# Changing a nanobody's interface with a nuclear transport factor 2 family protein

The target, a nuclear transport factor 2 family protein from Rhizobiaceae: MARARKIDPSLRESIDKADKFWQEGNKEWFELLTDDVVVYAVASAEPFEGRKAYEEYFGPRLTGGTRVAKPMTRDIQMLQDDNAVVAQTLQVKEDDVIANIRQSVIWRKVSADDGWKIQHLHTTIIGRPTAADAKGFAKAAPSGIRVLNEKIATISAVLGVAQ

The starting binder, a 121-residue nanobody: QVQLVESGGGLVQAGGSLRLSCAASGFTVSTNKMRWYRQAPGKEREWVAAISSDKGSTYYADSVKGRFTISRDNAKNTVYLQMNSLKPEDTAVYYCNVLVVKPGKGGDEYWGQGTQVTVSA

Computed backbone of the complex, before any changes:
Amino acid sequence: MARARKIDPSLRESIDKADKFWQEGNKEWFELLTDDVVVYAVASAEPFEGRKAYEEYFGPRLTGGTRVAKPMTRDIQMLQDDNAVVAQTLQVKEDDVIANIRQSVIWRKVSADDGWKIQHLHTTIIGRPTAADAKGFAKAAPSGIRVLNEKIATISAVLGVAQ
Amino acid sequence: QVQLVESGGGLVQAGGSLRLSCAASGFTVSTNKMRWYRQAPGKEREWVAAISSDKGSTYYADSVKGRFTISRDNAKNTVYLQMNSLKPEDTAVYYCNVLVVKPGKGGDEYWGQGTQVTVSA
């Protein structure tokens, strides 16, 4: 039987940077995306095609809020030496709103110099957060945490604008 | 253990200046996003300024742009807020904040206990 490919340590470093930049609202997040990235975001019926379109939409939202994310699961699968899929479930708190999300992320190693970048990002909301989920953020949050329902929540509540 | 200790608050006349300090321990200020917030009596807490991890880009709320400057001293592991041209509406408790993101573990926010700034007319 063929062995599973060993995860490239440089991919783990890039994932760690993406996690950090996204949570911090650091615009260097966009430097970890390919020019032709495709993004299926929670609030948009249509995907964003290309980093420029996505950055014009998400740039202000990225820098305008606070967010904390806890990885609940993360499965990293090397498809080739220069391609990987990351399937992950995160619990996210943005301002006083929490959501559980699921993401599928395709990473490509663009070159030795440019390193790993995200080629495809798909995010969906999963289930309703529970009171236990809210307790997981209590030390970091003021009182009054709201919980999103299964209806499409306003993108501002998840992605950087409290309503 | 992450700790943030603010200092430098006090009473100052309108038009005056103060410099707030946020001494940090348990993490490195240069590799984490640091922020200042303030809260006036009876009002919601509001964001004032931020300095990003790594490159150290600075960001400000519109109400303080041109008057306040956030900076850091990596050797002292300390973040500053230089407040110039102070107005009575700047009166608030000022809080230092950090987001600490550990690889694979996610992020946690930490707050200082605050320092009072009072600007008299």

Residues are numbered sequentially along each chain, not by an antibody scheme. None of these binders has been made or tested, and all structures and binding effects are predictions.

The site has two main parts. A helical stretch of the target presents D16, K20, Q23, E24 and E28, while a loop carrying T66 leads into a strand with V68, A69 and K70. The binder's CDR1 and CDR2 loops mostly face the helical stretch, and CDR3 reaches both parts. Each mutant is built on and compared with the reference, the best design so far, which is initially the starting binder.

## Around the target's E24

The K33R, K55E, E109F mutant is predicted to lose affinity for the target. In the reference, CDR1's K33 lies against target E24 and hydrogen-bonds to its backbone, CDR2's K55 grazes target E28, and CDR3's E109 rests on target V68. The mutant has no reliable pose. A bulkier residue at 33 or an acid facing E28 could be responsible, but the three changes cannot be separated.

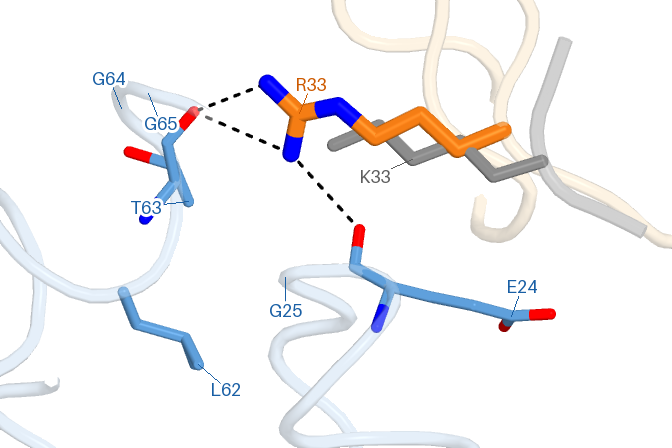
K33R near target E24, G25 and L62 to G65, with the old side chain in gray, the new one in orange and target residues in blue. These views use one predicted model apiece and draw its polar contacts as dashes; the text goes by what most predictions agree on, which may be fewer bonds.

With S53Y in place, predicted binding falls. The small hydroxyl side chain of S53 in CDR2 hydrogen-bonds to target E24, whereas the tyrosine mutant cannot be placed with confidence. Tyrosine also has a hydroxyl, but holds it beyond a large ring, probably too far out to serve the same purpose.

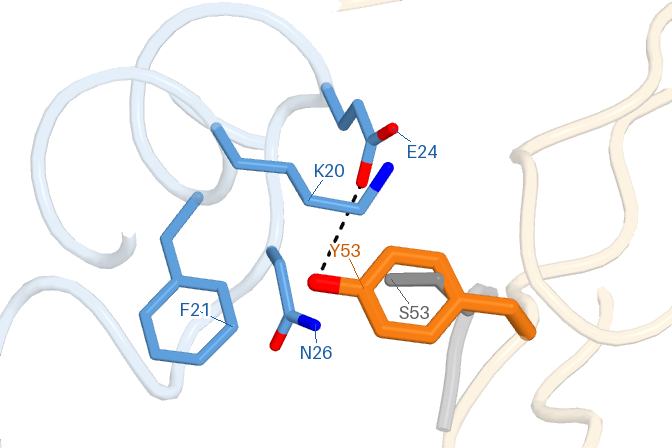
S53Y beside target K20, F21, E24 and N26.

## CDR3 and its neighbours across the helix and strand

The V101I mutant looks like neither a better nor a worse binder in the model. V101 in CDR3 sits against target K20 and Q23, and isoleucine's extra carbon extends that contact to E24. Meanwhile, binder T31 loses its backbone hydrogen bond to target K20, which may offset the added packing. The reference keeps valine.

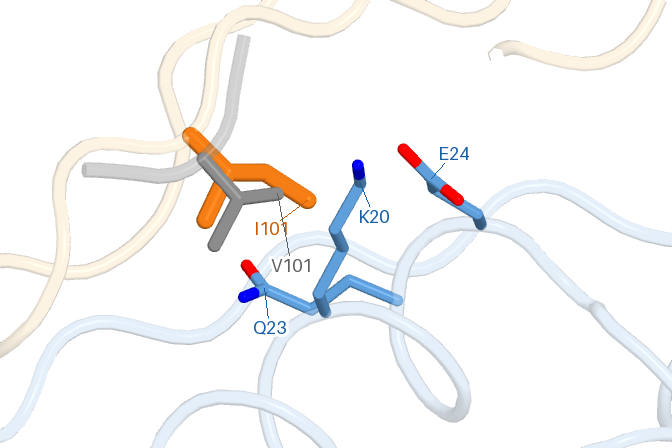
V101I beside target K20, Q23 and E24.

After G107P, predicted binding deteriorates. G107 in CDR3 uses its backbone to hydrogen-bond with target Q23, K70 and the backbone of A69. Proline has no amide hydrogen to donate and restricts the shape of the loop, either of which could explain why the mutant has no dependable pose.

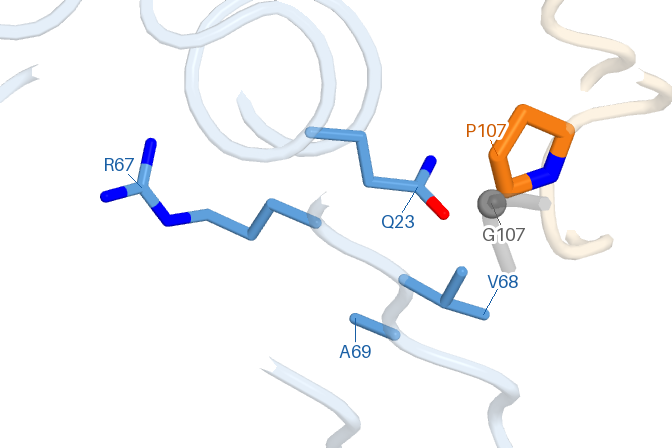
G107P beside target Q23, R67, V68 and A69.

For the N32D, G104E, Y110D mutant, computed affinity stays about level. Position 32 in CDR1 only brushes target K20 and E24, before and after. In CDR3, E104 brings a negative charge near target D16, and D110 gains faint contact with target K139 and A140. Binder W47 and L99 also pick up packing on target G64 and V68, respectively. Small gains and a repulsion may cancel, and the reference stands.

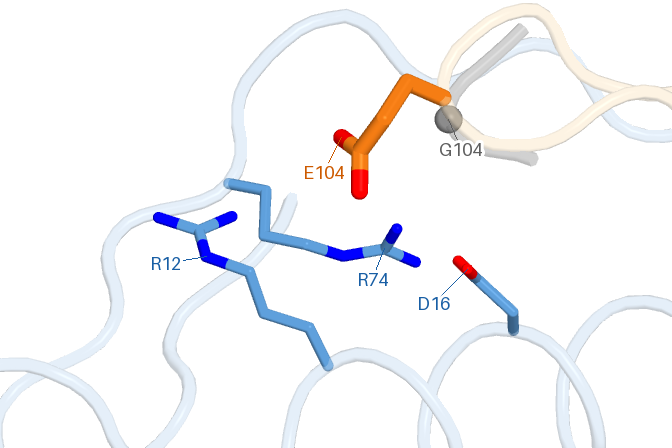
G104E with target R12, D16 and R74.

The T31R, R35Q, D108M mutant is predicted to be a weaker binder than the reference. In CDR1, the backbone of T31 bonds to target K20 and R35 leans on target T66. In CDR3, D108 forms salt bridges with target K70 and K139. The mutant finds no convincing pose. It both removes that acid and puts a positive charge near K20, so the cause is ambiguous.

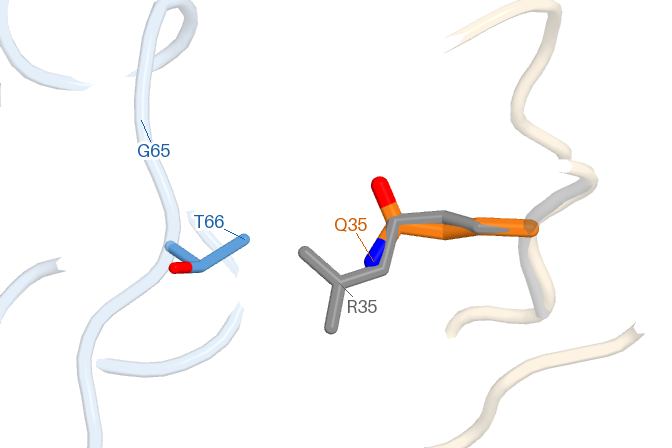
R35Q, overlaid on the reference pose, with target G65 and T66.

The D108V mutant is expected to lose affinity. This time position 108 changes alone, and again no reliable pose emerges. Valine cannot pair with target K70 or K139, and neither can the methionine tried before, which suggests that the negative charge matters here.

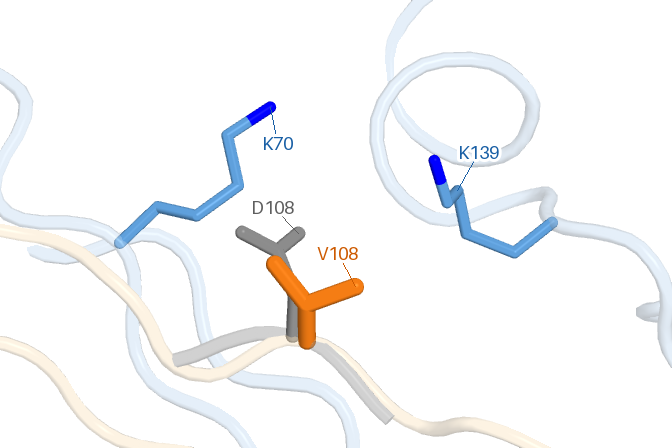
D108V with target K70 and K139.

## The CDR loops along the helix and the T66 loop

With T31D and K33S in place, predicted binding rises sharply, and this mutant becomes the reference. D31 retains the backbone hydrogen bond to target K20 and puts an acid near that lysine. S33 still touches target E24 but gives up the lysine's hydrogen bond.

Nearby, binder R35 trades its packing on target T66 for a hydrogen bond to the backbone of Q23. In the binder's framework, Y37 now bonds to the backbone of target T66, and W47 settles against target T63. A shorter residue at 33 may let this face seat better, although neither change is tested alone.

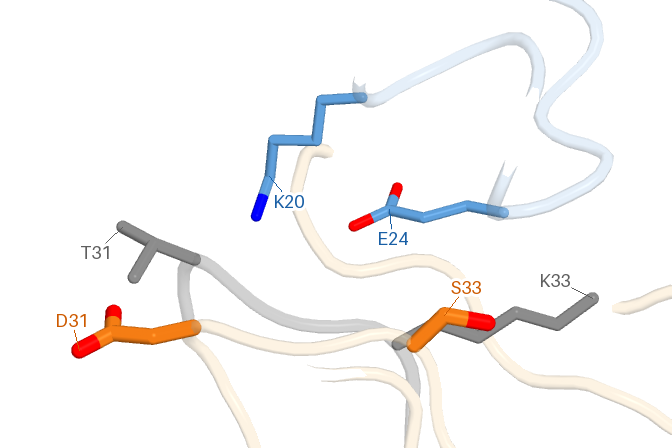
K33S and T31D beside target K20 and E24.

The G107L mutant looks like a far worse binder in the model. The reference still has the glycine's backbone bonds to target Q23, A69 and K70, but the mutant has no trustworthy pose. Leucine keeps the amide hydrogen that proline lacks, so a shortage of room, or a backbone shape that suits glycine, better explains both results.

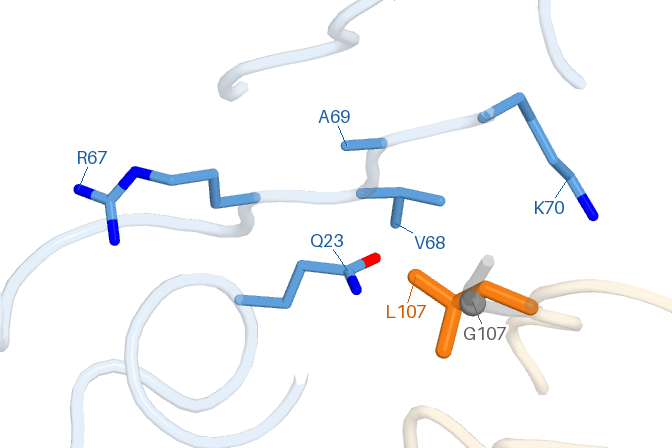
G107L, overlaid on the reference pose, with target Q23 and R67 to K70.

After S53M, predicted binding deteriorates greatly. Methionine cannot replace the serine's hydrogen bond to target E24, and the complex is no longer modelled with confidence. Together with the tyrosine result, this suggests that position 53 needs a small polar side chain.

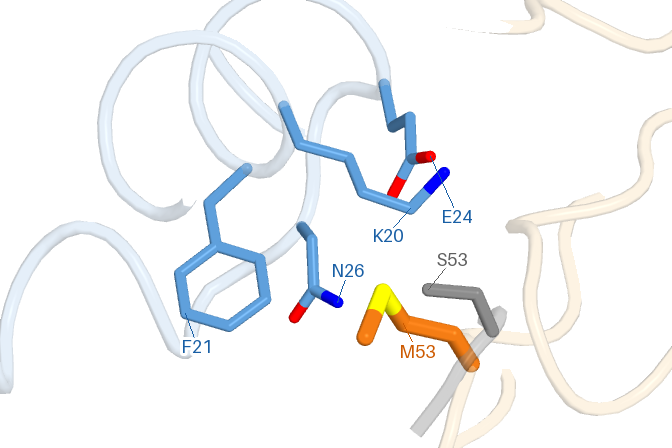
S53M beside target K20, F21, E24 and N26.

For the R35Y, N97F, E109D mutant, computed affinity falls steeply. In the reference, R35 bonds to the backbone of target Q23, N97 in CDR3 grazes target T66, and E109 lies on target T66 and V68. The mutant has no settled pose. Losing the arginine's long hydrogen-bonding arm is a plausible cause, as is crowding by two new rings, but no single change can be blamed.

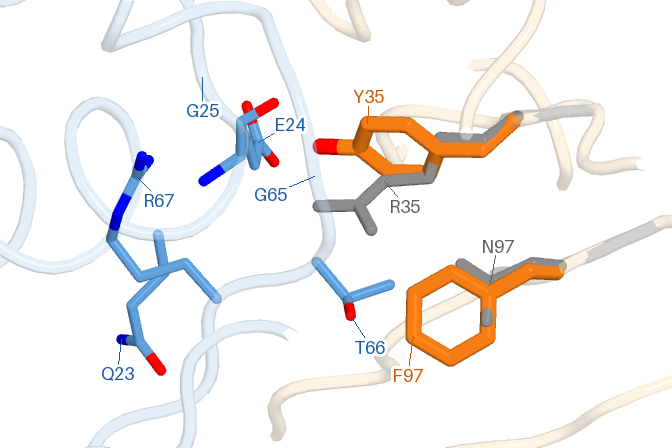
R35Y and N97F, overlaid on the reference pose, with target Q23 to G25 and G65 to R67.

The N32Q, G107A, E109R mutant is predicted to be a much weaker binder, and the reference stays. Binder N32 has only slight contact with target E24, while G107 and E109 lie along the target's strand. No credible pose remains. Even alanine may be too large at 107, in keeping with proline and leucine, though the charge reversal at 109 could also contribute.

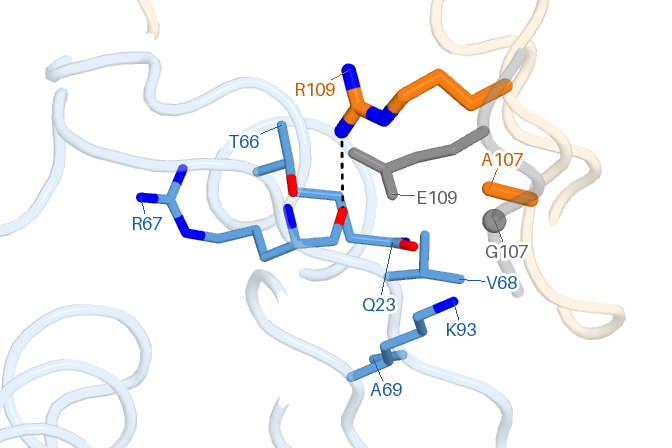
E109R and G107A with target Q23, T66 to A69 and K93.

The L99A, V101I, K105E mutant is expected to gain affinity, and it becomes the reference. All three changes are in CDR3. Alanine at 99 largely withdraws from target Q23 and E24, I101 adds E24 to its packing on K20 and Q23, and position 105 still only skims target K70 and P71. Binder S33 gains a backbone hydrogen bond to target E24.

V101I alone made little difference on the starting binder, so the gain may depend on its companions or on the altered CDR1. A smaller residue at 99 could let the helix approach more closely, and E105 could suit the positive charge of target K70.

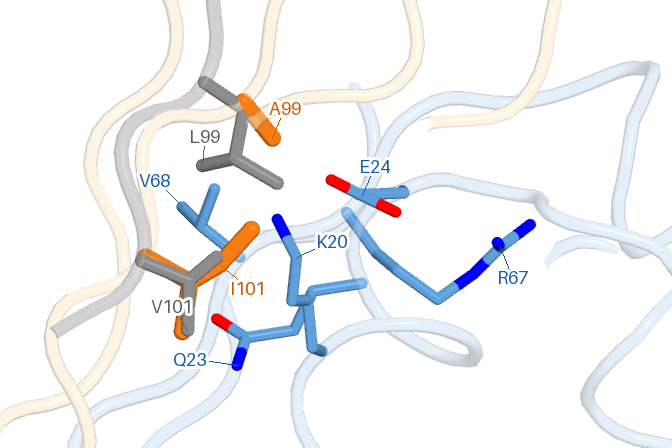
V101I and L99A with target K20, Q23, E24, R67 and V68.

With Y59I in place, predicted binding falls. Y59 in CDR2 lies against target K27. Isoleucine keeps that contact and adds target T63, while binder R35 loses its packing on target E24. A flat ring may suit the lysine better, but the contacts do not clearly explain the loss. Tyrosine stays.

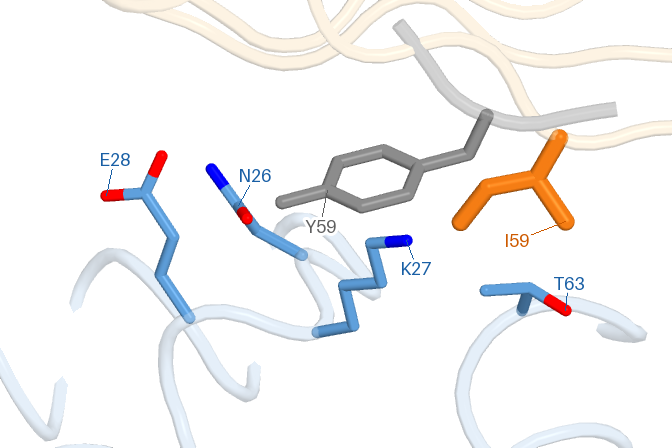
Y59I with target N26, K27, E28 and T63.

The N97F mutant looks like a better binder in the model and becomes the reference. Where asparagine only grazes target T66, phenylalanine packs against it, plausibly filling spare room. Binder R35 gains hydrogen bonds to the backbone of target T63 and G65. Some packing is lost, that of R35 and I101 on target E24 and of E109 on target T66.

This same change appears with R35Y and E109D in an earlier mutant predicted to bind far worse. A result for several changes together is not a verdict on each one.

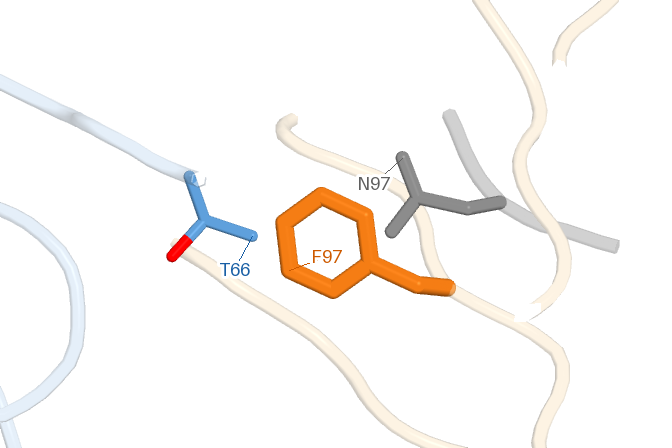
N97F beside target T66.

After S33D and P103M, predicted binding deteriorates severely. In the reference, S33 touches target E24 and bonds to it through its own backbone, while P103 in CDR3 hardly reaches target D16. The mutant cannot be positioned reliably. Aspartate beside E24 probably brings repulsion, though removing the proline may also loosen CDR3.

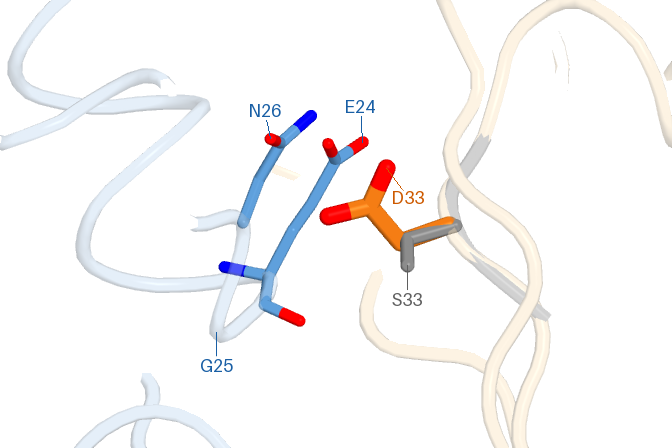
S33D, overlaid on the reference pose, with target E24, G25 and N26.

For the S33N, D54Y, E109A mutant, computed affinity rises, and all three changes are kept. N33 retains the backbone bond to target E24, adds hydrogen bonds to the backbone of E24 and G25, and packs on N26 as well as E24. Asparagine is about the size of aspartate, but is neutral and can donate hydrogen bonds. In CDR2, Y54 lies against target K20, where D54 has no lasting contact.

A109 gives up the glutamate's hydrogen bond to target T66, its salt bridge with K93 and most of its contact with V68. Elsewhere, binder S53 gains a bond to target N26, and A99 and I101 pack on target E24, while R35 loses its bond to target T63 and W47 its contact with target G64. The gains along the helix appear to outweigh these losses, though no change is isolated.

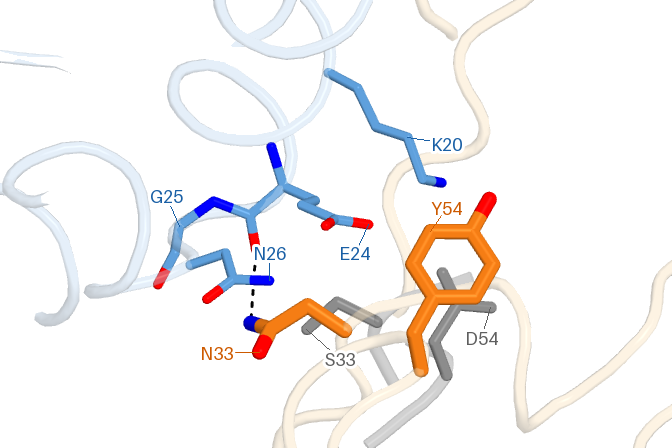
S33N and D54Y with target K20, E24, G25 and N26.

## The whole interface

That last mutant is the best design overall, with a confidently modelled interface and predicted binding far better than the start. It carries T31D, K33N, D54Y, N97F, L99A, V101I, K105E and E109A.

Its sequence: QVQLVESGGGLVQAGGSLRLSCAASGFTVSDNNMRWYRQAPGKEREWVAAISSYKGSTYYADSVKGRFTISRDNAKNTVYLQMNSLKPEDTAVYYCFVAVIKPGEGGDAYWGQGTQVTVSA

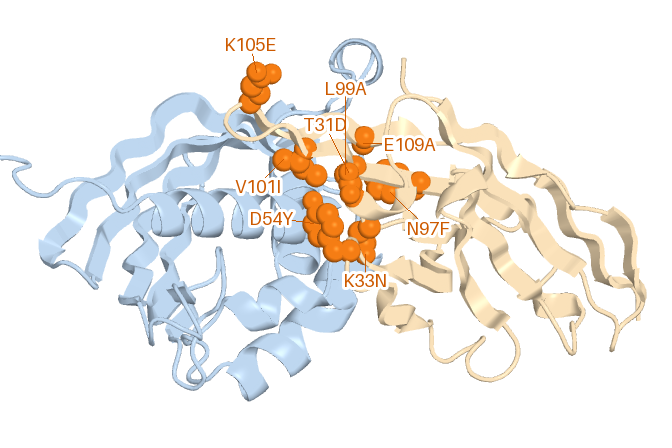
The final complex, with the target in pale blue, the binder in pale orange and side chains that differ from the start as orange spheres.

Around target E24, G25 and N26, the predictions favor compact, neutral hydrogen-bonding residues, namely the binder's N33 and S53. Binder Y54 and I101 cover target K20, with D31 nearby and a small A99 against E24. Of these, only the preference for S53 is shown by single changes. Binder Y59 is favored over isoleucine beside target K27, and K55 pairs with target E28 and E31.

At the target's T66 loop, the predictions favor an aromatic F97, joined by the binder's framework residues Y37, W47 and W111, with R35 bonding to the target backbone. Along the strand, they favor glycine at binder position 107 and an acid at 108 facing target K70.

The changes to avoid, on these predictions, are bulk at 53, replacement of the glycine at 107 and loss of charge at 108. Arginine or aspartate at 33 and replacement of R35 are also suspect, though that evidence comes only from combined changes.